# Edits to a minibinder against a PqqD family peptide chaperone

The target is an HPr-rel-A system PqqD family peptide chaperone from Sphingomonadales, and the binder is a helical protein of 74 residues.

Target sequence: MNGQSDRVAAAGEPVWHGPGAGRLRLEPLDTLTIAYDRTSGQTHLLAPPLPELLDLLAAGPATGAALVARMAEQFDLGDQDVPSLVAERLAELTAMGLVERR

Starting binder: MKLEELIRLLENIKYDDEKSAKEFVEKLKEFEFFNEKSRKSLIKSVKDKIEEVKGINPKLERFLKRVLKELEKL

The predicted pose of the binder on its target:
């Protein structure tokens, strides 16, 4: 399973996958979101734009470039270095075990 | 860009007082998944975020410190 994803990534840009359907319970609490991960039993504090990235990945796997394009399209990020923002936030989600690249 | 700057652009931080922090934690306690494991992992998550926003977003830092205090009392 992961071996197939690795071969695809080696041929081009890495493809990011979010958690499978039903794995996370997301509870918005004002501007923050609490994420319960049924797989690990852990609960994470998600600040923007982590919930937004997870939502984009719920629509399907995406390359970093695709996520950058979609983030820039949907949100007013001003002068942000959007590629760096997305890369840093995907690393944060990876550390939480909520996304992976294949 | 630092995460704190992004928070300002996407959403305004609305609260940083003790009442708001207590209400936040009371809402957390209502979730059926909220147990000792989830409390401990959330404490770690909150501590990490405090360090990330320290000196950059005083309102969020203050709010999270109050939330941390309430979580540690449980």
């Amino acid at each position: 399973m992961n071996g197939q994803s690795d071969r695809v990534a080696a041929a081009g840009e890495p493809v990011w996958h979010g958690p499978g359907a039903g794995r996370l319970r997301l509870e918005p609490l004002d501007t923050l979101t609490i994420a319960y991960d049924r797989t690990s039993g852990q609960t994470h504090l998600l600040a923007p734009p982590l919930p937004e990235l997870l939502d984009l990945l719920a629509a399907g796997p995406a390359t970093g470039a695709a996520l950058v394009a979609r983030m820039a399209e949907q949100f007013d990020l001003g002068d942000q270095d959007v590629p760096s923002l997305v890369a840093e936030r995907l690393a944060e989600l990876t550390a939480m075990g909520l996304v992976e690249r294949r | 860009m630092k995460l704190e700057e992004l928070i300002r652009l996407l959403e305004n931080i609305k609260y940083d007082d003790e009442k708001s922090a207590k209400e936040f934690v009371e809402k957390l306690k209502e979730f059926e998944f909220f147990n000792e494991k989830s409390r401990k992992s959330l404490i770690k998550s909150v501590k990490d975020k405090i360090e990330e926003v320290k000196g950059i977003n005083p309102k969020l830092e203050r709010f999270l410190k109050r939330v941390l205090k309430e979580l540690e009392k449980l």

The target's site centres on strands bearing L29, L32, I34, Y36 and the stretch from G41 to L45. Around them lie the loop prolines P48 and P49 and the charged R25, E27, R89 and E92. All structures here are computer models, and every effect on binding is predicted from them rather than measured. Each round edits the incumbent, the best design so far.

## Round 1: L6G+L9H+F31W

L6G+L9H+F31W is predicted to be harmless but brings no gain, so the starting design remains the incumbent. Binder W31 keeps target E27 and trades L29 for I34, Y36 and T43. In the binder's helix 1, G6 loses target P49, while position 9 has no steady contact before or after. Binder E32 also loses its salt bridge to target R25, binder F33 leaves target I34, and binder K49 nears the like charge of target R89. Gains and losses may cancel.

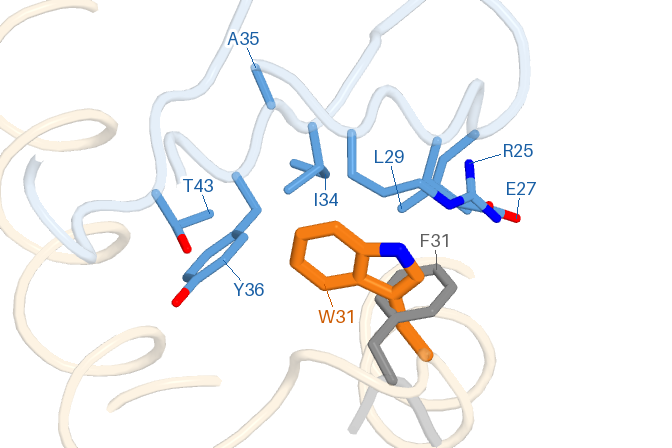
F31W, with the old side chain in gray, the new one in orange and target residues including E27, L29, I34 and Y36 in blue. Each close-up shows one of several predicted models, with close polar atoms joined by dashes; the text follows the consensus of the predictions, so the two can differ.

## Round 2: F33G

F33G is predicted to be very harmful. In the incumbent, this loop phenylalanine rests against target R25, E27, I34 and Y36, whereas the variant cannot be placed reliably. Glycine removes the ring, probably leaving that surface uncovered.

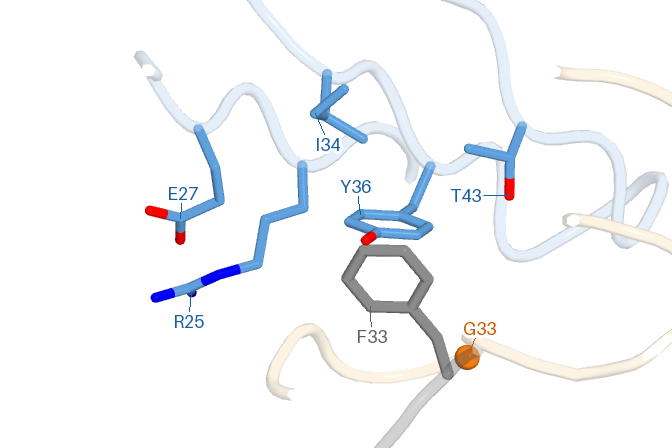
F33G beside target R25, E27, I34, Y36 and T43.

## Round 3: F33M

A large harmful effect is also predicted for F33M. Although methionine is hydrophobic, no dependable binding mode emerges. A flexible chain may be a poor substitute for a flat ring against target I34 and Y36.

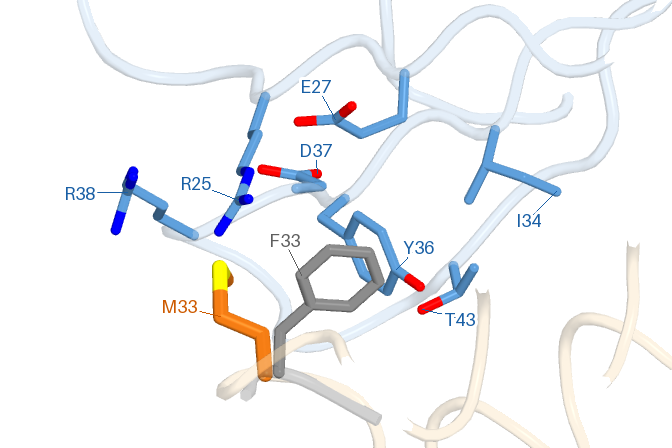
F33M among target residues including R25, E27, I34 and Y36.

## Round 4: L3F

L3F, in helix 1, is predicted to be harmful. The leucine only grazes target P49, while phenylalanine lies against both P49 and L85. The added contact does not explain the decline.

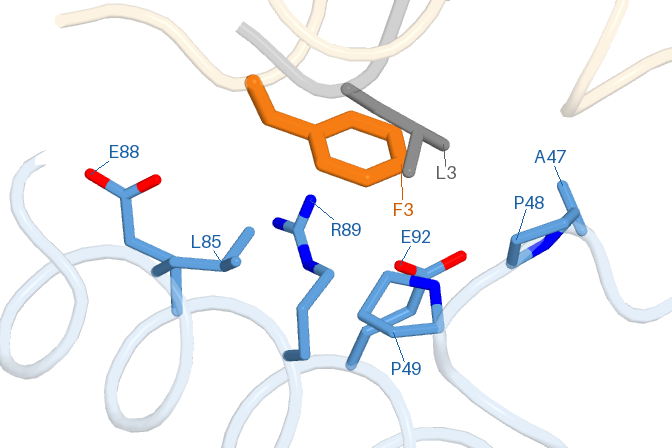
L3F near target residues including P48, P49 and L85.

## Round 5: F33S

For F33S, the prediction is strongly harmful. The model no longer settles on an interface. Small, polar serine presumably cannot replace the ring's packing on target R25, E27, I34 and Y36, much as glycine and methionine cannot.

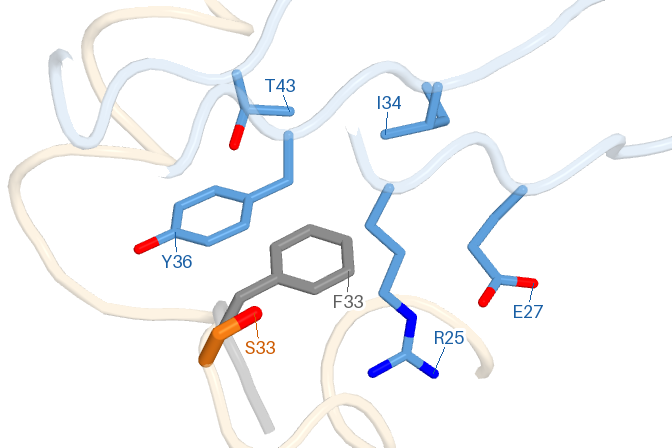
F33S laid onto the incumbent's pose, with target R25, E27, I34 and Y36.

## Round 6: S41A

S41A is predicted to be very harmful. In helix 3, binder S41 touches target Q42 and hydrogen-bonds to the backbone of target T43. Alanine lacks the hydroxyl, and loss of that bond may be why its complex is uncertain.

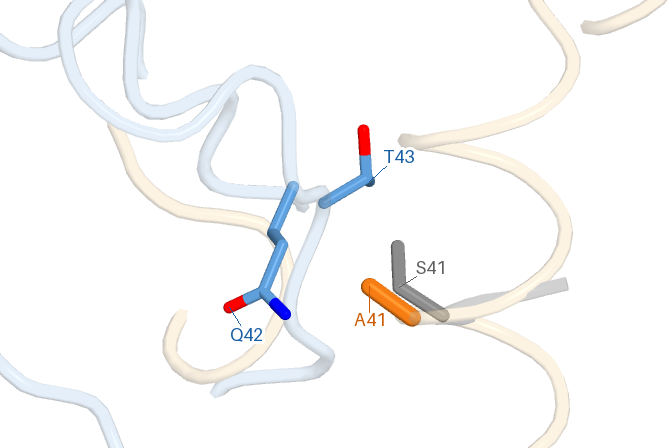
S41A overlaid on the incumbent's pose beside target Q42 and T43.

## Round 7: L6G+L28Q+L42F

Together, L6G+L28Q+L42F are predicted to be severely harmful. In the incumbent, L6 meets target P49, L28 covers target L29 and I34, and L42 lies on target I34 and T43 to L45, with a backbone hydrogen bond to T43. The variant has no trustworthy placement. Lost packing, added polarity or crowding could each contribute.

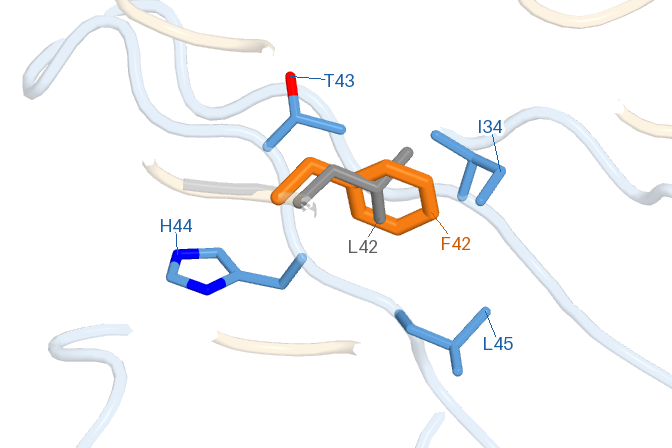
L42F laid onto the incumbent's pose, with target I34, T43, H44 and L45.

## Round 8: F24L

F24L is predicted to be highly harmful. From helix 2, binder F24 spans target L29, L32 and I34, and with leucine the docking becomes unreliable. Hydrophobicity alone seems insufficient, and the ring's reach or shape probably matters.

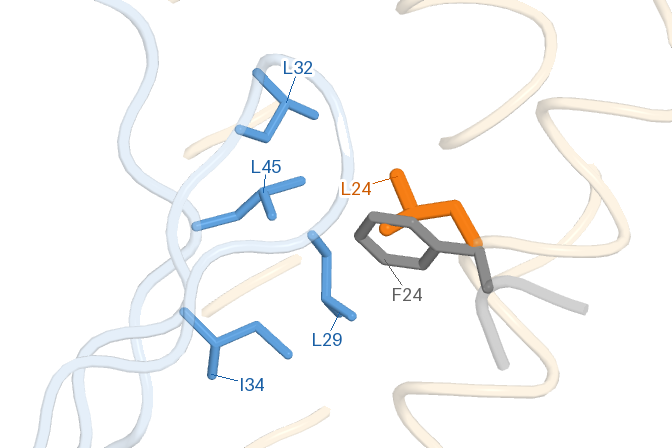
F24L facing target L29, L32, I34 and L45.

## Round 9: Y15N+L28M+S38Q

The prediction for Y15N+L28M+S38Q is very harmful. Before the edits, binder Y15 brushes target D30, binder S38 brushes target G41 and T43, and binder L28 sits on target L29 and I34. No clear arrangement is found afterwards, and the three effects cannot be separated.

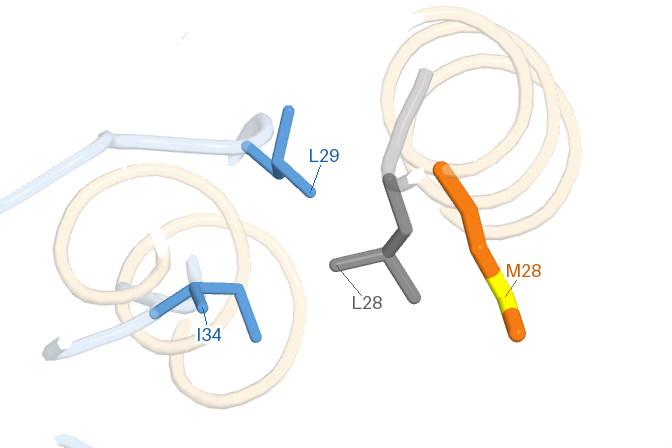
L28M superimposed on the incumbent's pose near target L29 and I34.

## Round 10: F31S+E32D+F33Y

F31S+E32D+F33Y is predicted to be strongly harmful. The binder loop loses a ring that touches target E27 and L29, shortens the acid paired with target R25, and gains a hydroxyl at position 33. Any of these might account for the lack of a credible complex.

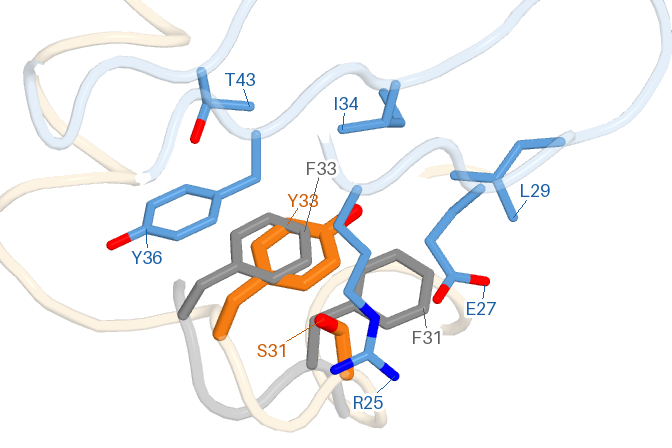
F33Y and F31S with target R25, E27, L29, I34, Y36 and T43.

## Round 11: S41N

S41N, too, is predicted to be very harmful. Asparagine can form hydrogen bonds, yet the binder's position becomes uncertain. Taken with S41A, this suggests that the backbone of target T43 needs a partner that is both polar and small.

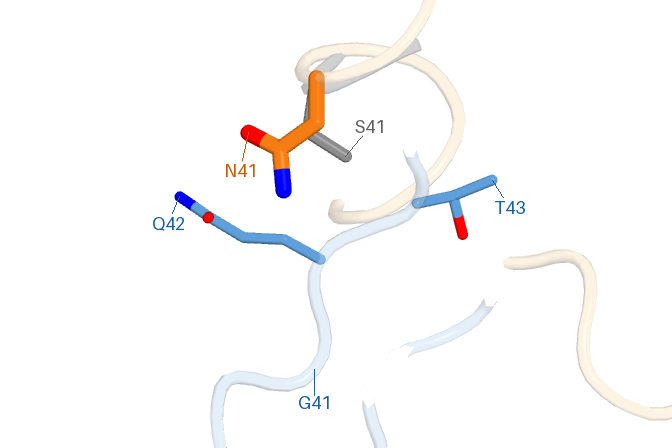
S41N laid onto the incumbent's pose beside target G41, Q42 and T43.

## Round 12: F31L

F31L is predicted to be very helpful, and the variant becomes the incumbent. Phenylalanine touches target E27 and L29, whereas leucine keeps only E27, so the contacts do not explain the gain. One possibility is that a medium-sized hydrophobic residue lets the loop seat more comfortably.

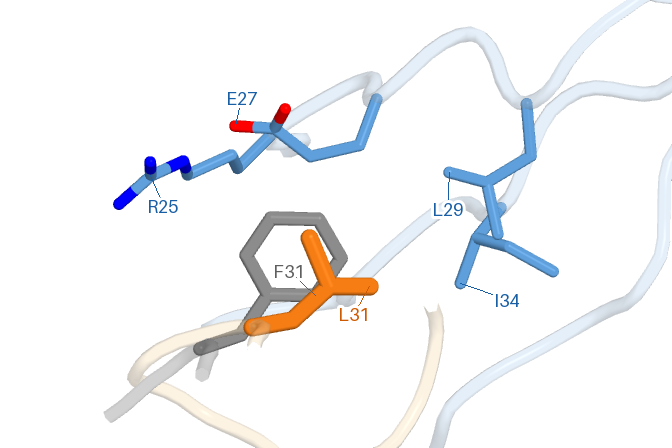
F31L next to target R25, E27, L29 and I34.

## Round 13: E4K+S38A+L60F

Added to F31L, E4K+S38A+L60F is predicted to be helpful, and all three edits are carried forward. In helix 4, binder F60 reaches target L32 and A47, where leucine makes no lasting contact. Binder position 4 shifts from skimming target D76, L77 and G78 to skimming Q80. Binder A38 gives up the incumbent's hydrogen bond to target T43, which binder F33 now touches. The new hydrophobic packing is a plausible cause, but no edit is tested alone.

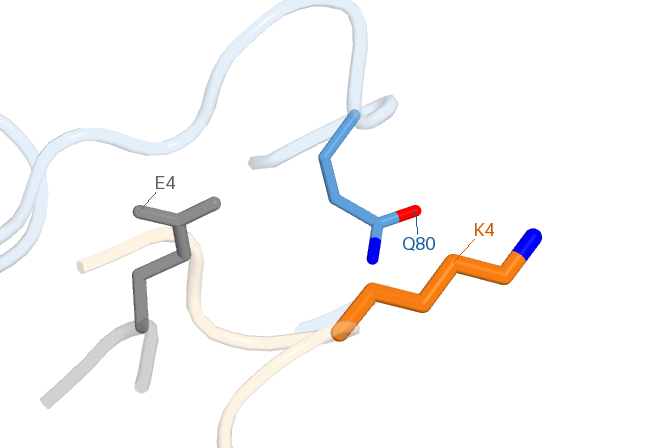
E4K near target Q80, with the old binder laid onto the new pose.

## Round 14: M1L+L3I+F24K

Against the new incumbent, M1L+L3I+F24K is predicted to be very harmful. Binder M1 has no stable contact, L3 rests on target P49 and L77, and F24 covers target L29 and L32. The variant does not dock convincingly. A charge against those leucines is a likely liability, though the other edits may contribute.

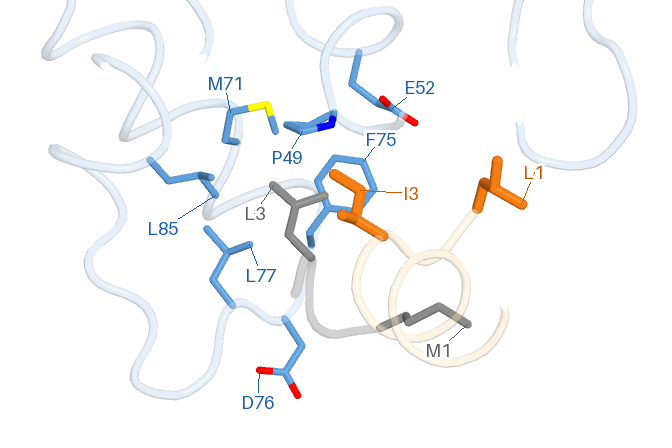
L3I and M1L overlaid on the incumbent's pose, with target residues including P49, L77 and L85.

## Round 15: F24E+K27D+F33Y

A severely harmful effect is predicted for F24E+K27D+F33Y. Acids replace both the ring on target L29 and L32 and the lysine that forms a salt bridge with target D30, which could turn attraction into repulsion. Binder position 33 also gains a hydroxyl. With no reliable structure for the variant, the share of each edit is unknown.

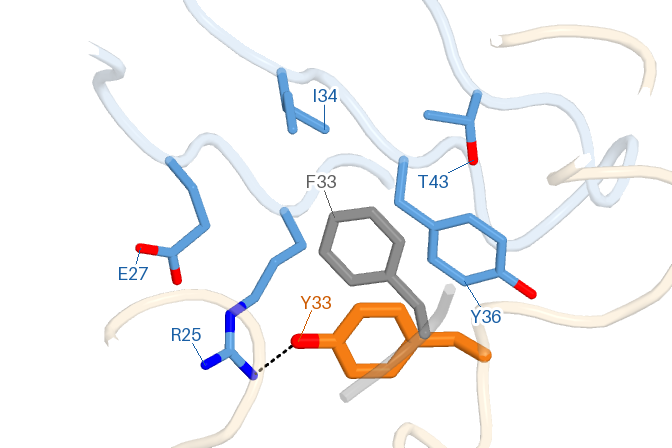
F33Y among target R25, E27, I34, Y36 and T43.

## Round 16: A38Y+L42I+L74E

A38Y+L42I+L74E is predicted to be highly harmful. In the incumbent, A38 lightly touches target T43, L42 fits against target I34 and T43 to L45, and L74 has no steady contact. The variant's placement is unresolved. Tyrosine's bulk or isoleucine's branching may disturb the fit along the target strand, and the glutamate could affect the binder's own fold.

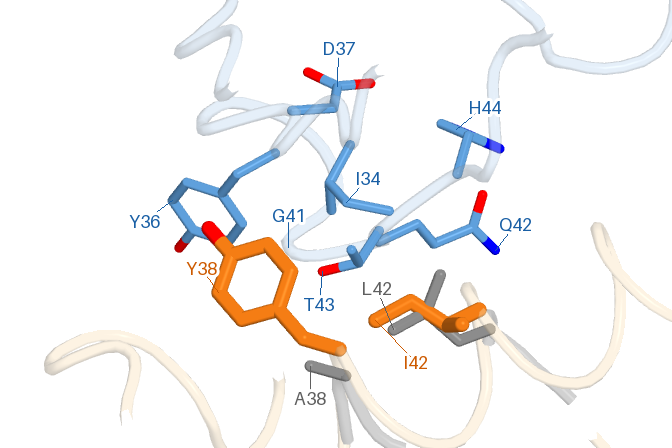
L42I and A38Y laid onto the incumbent's pose, with target residues including I34, Y36, T43 and H44.

## The design with E4K+F31L+S38A+L60F

The best design combines the edits of rounds 12 and 13. Its interface is modelled with confidence, and it is predicted to be far better than the start.

Final binder: MKLKELIRLLENIKYDDEKSAKEFVEKLKELEFFNEKARKSLIKSVKDKIEEVKGINPKFERFLKRVLKELEKL

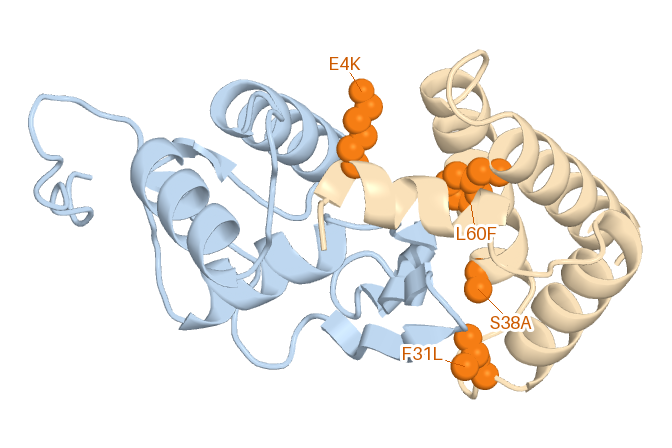
The final complex, with the target in pale blue, the binder in pale orange and side chains that differ from the start as orange spheres.

The predictions favor hydrophobic cover over target L29, L32, I34 and Y36. The clearest preferences in the binder are phenylalanine at 24 and 33, leucine at 31, and serine at 41 to bond with the backbone of target T43. Binder L28, L42 and F60 extend the cover, although they are varied only alongside other edits.

Polar contacts surround this core in the model. Binder K37 and S45 bond to the target backbone, and binder K27, E32, K49 and E52 pair with target D30, R25, E92 and R89, respectively. None is tested singly.

The predictions argue against replacing the rings at binder positions 24 and 33 with small or aliphatic side chains, trimming or enlarging binder S41, and putting phenylalanine at binder position 3. They appear to favor a well-matched shape over added contact for its own sake.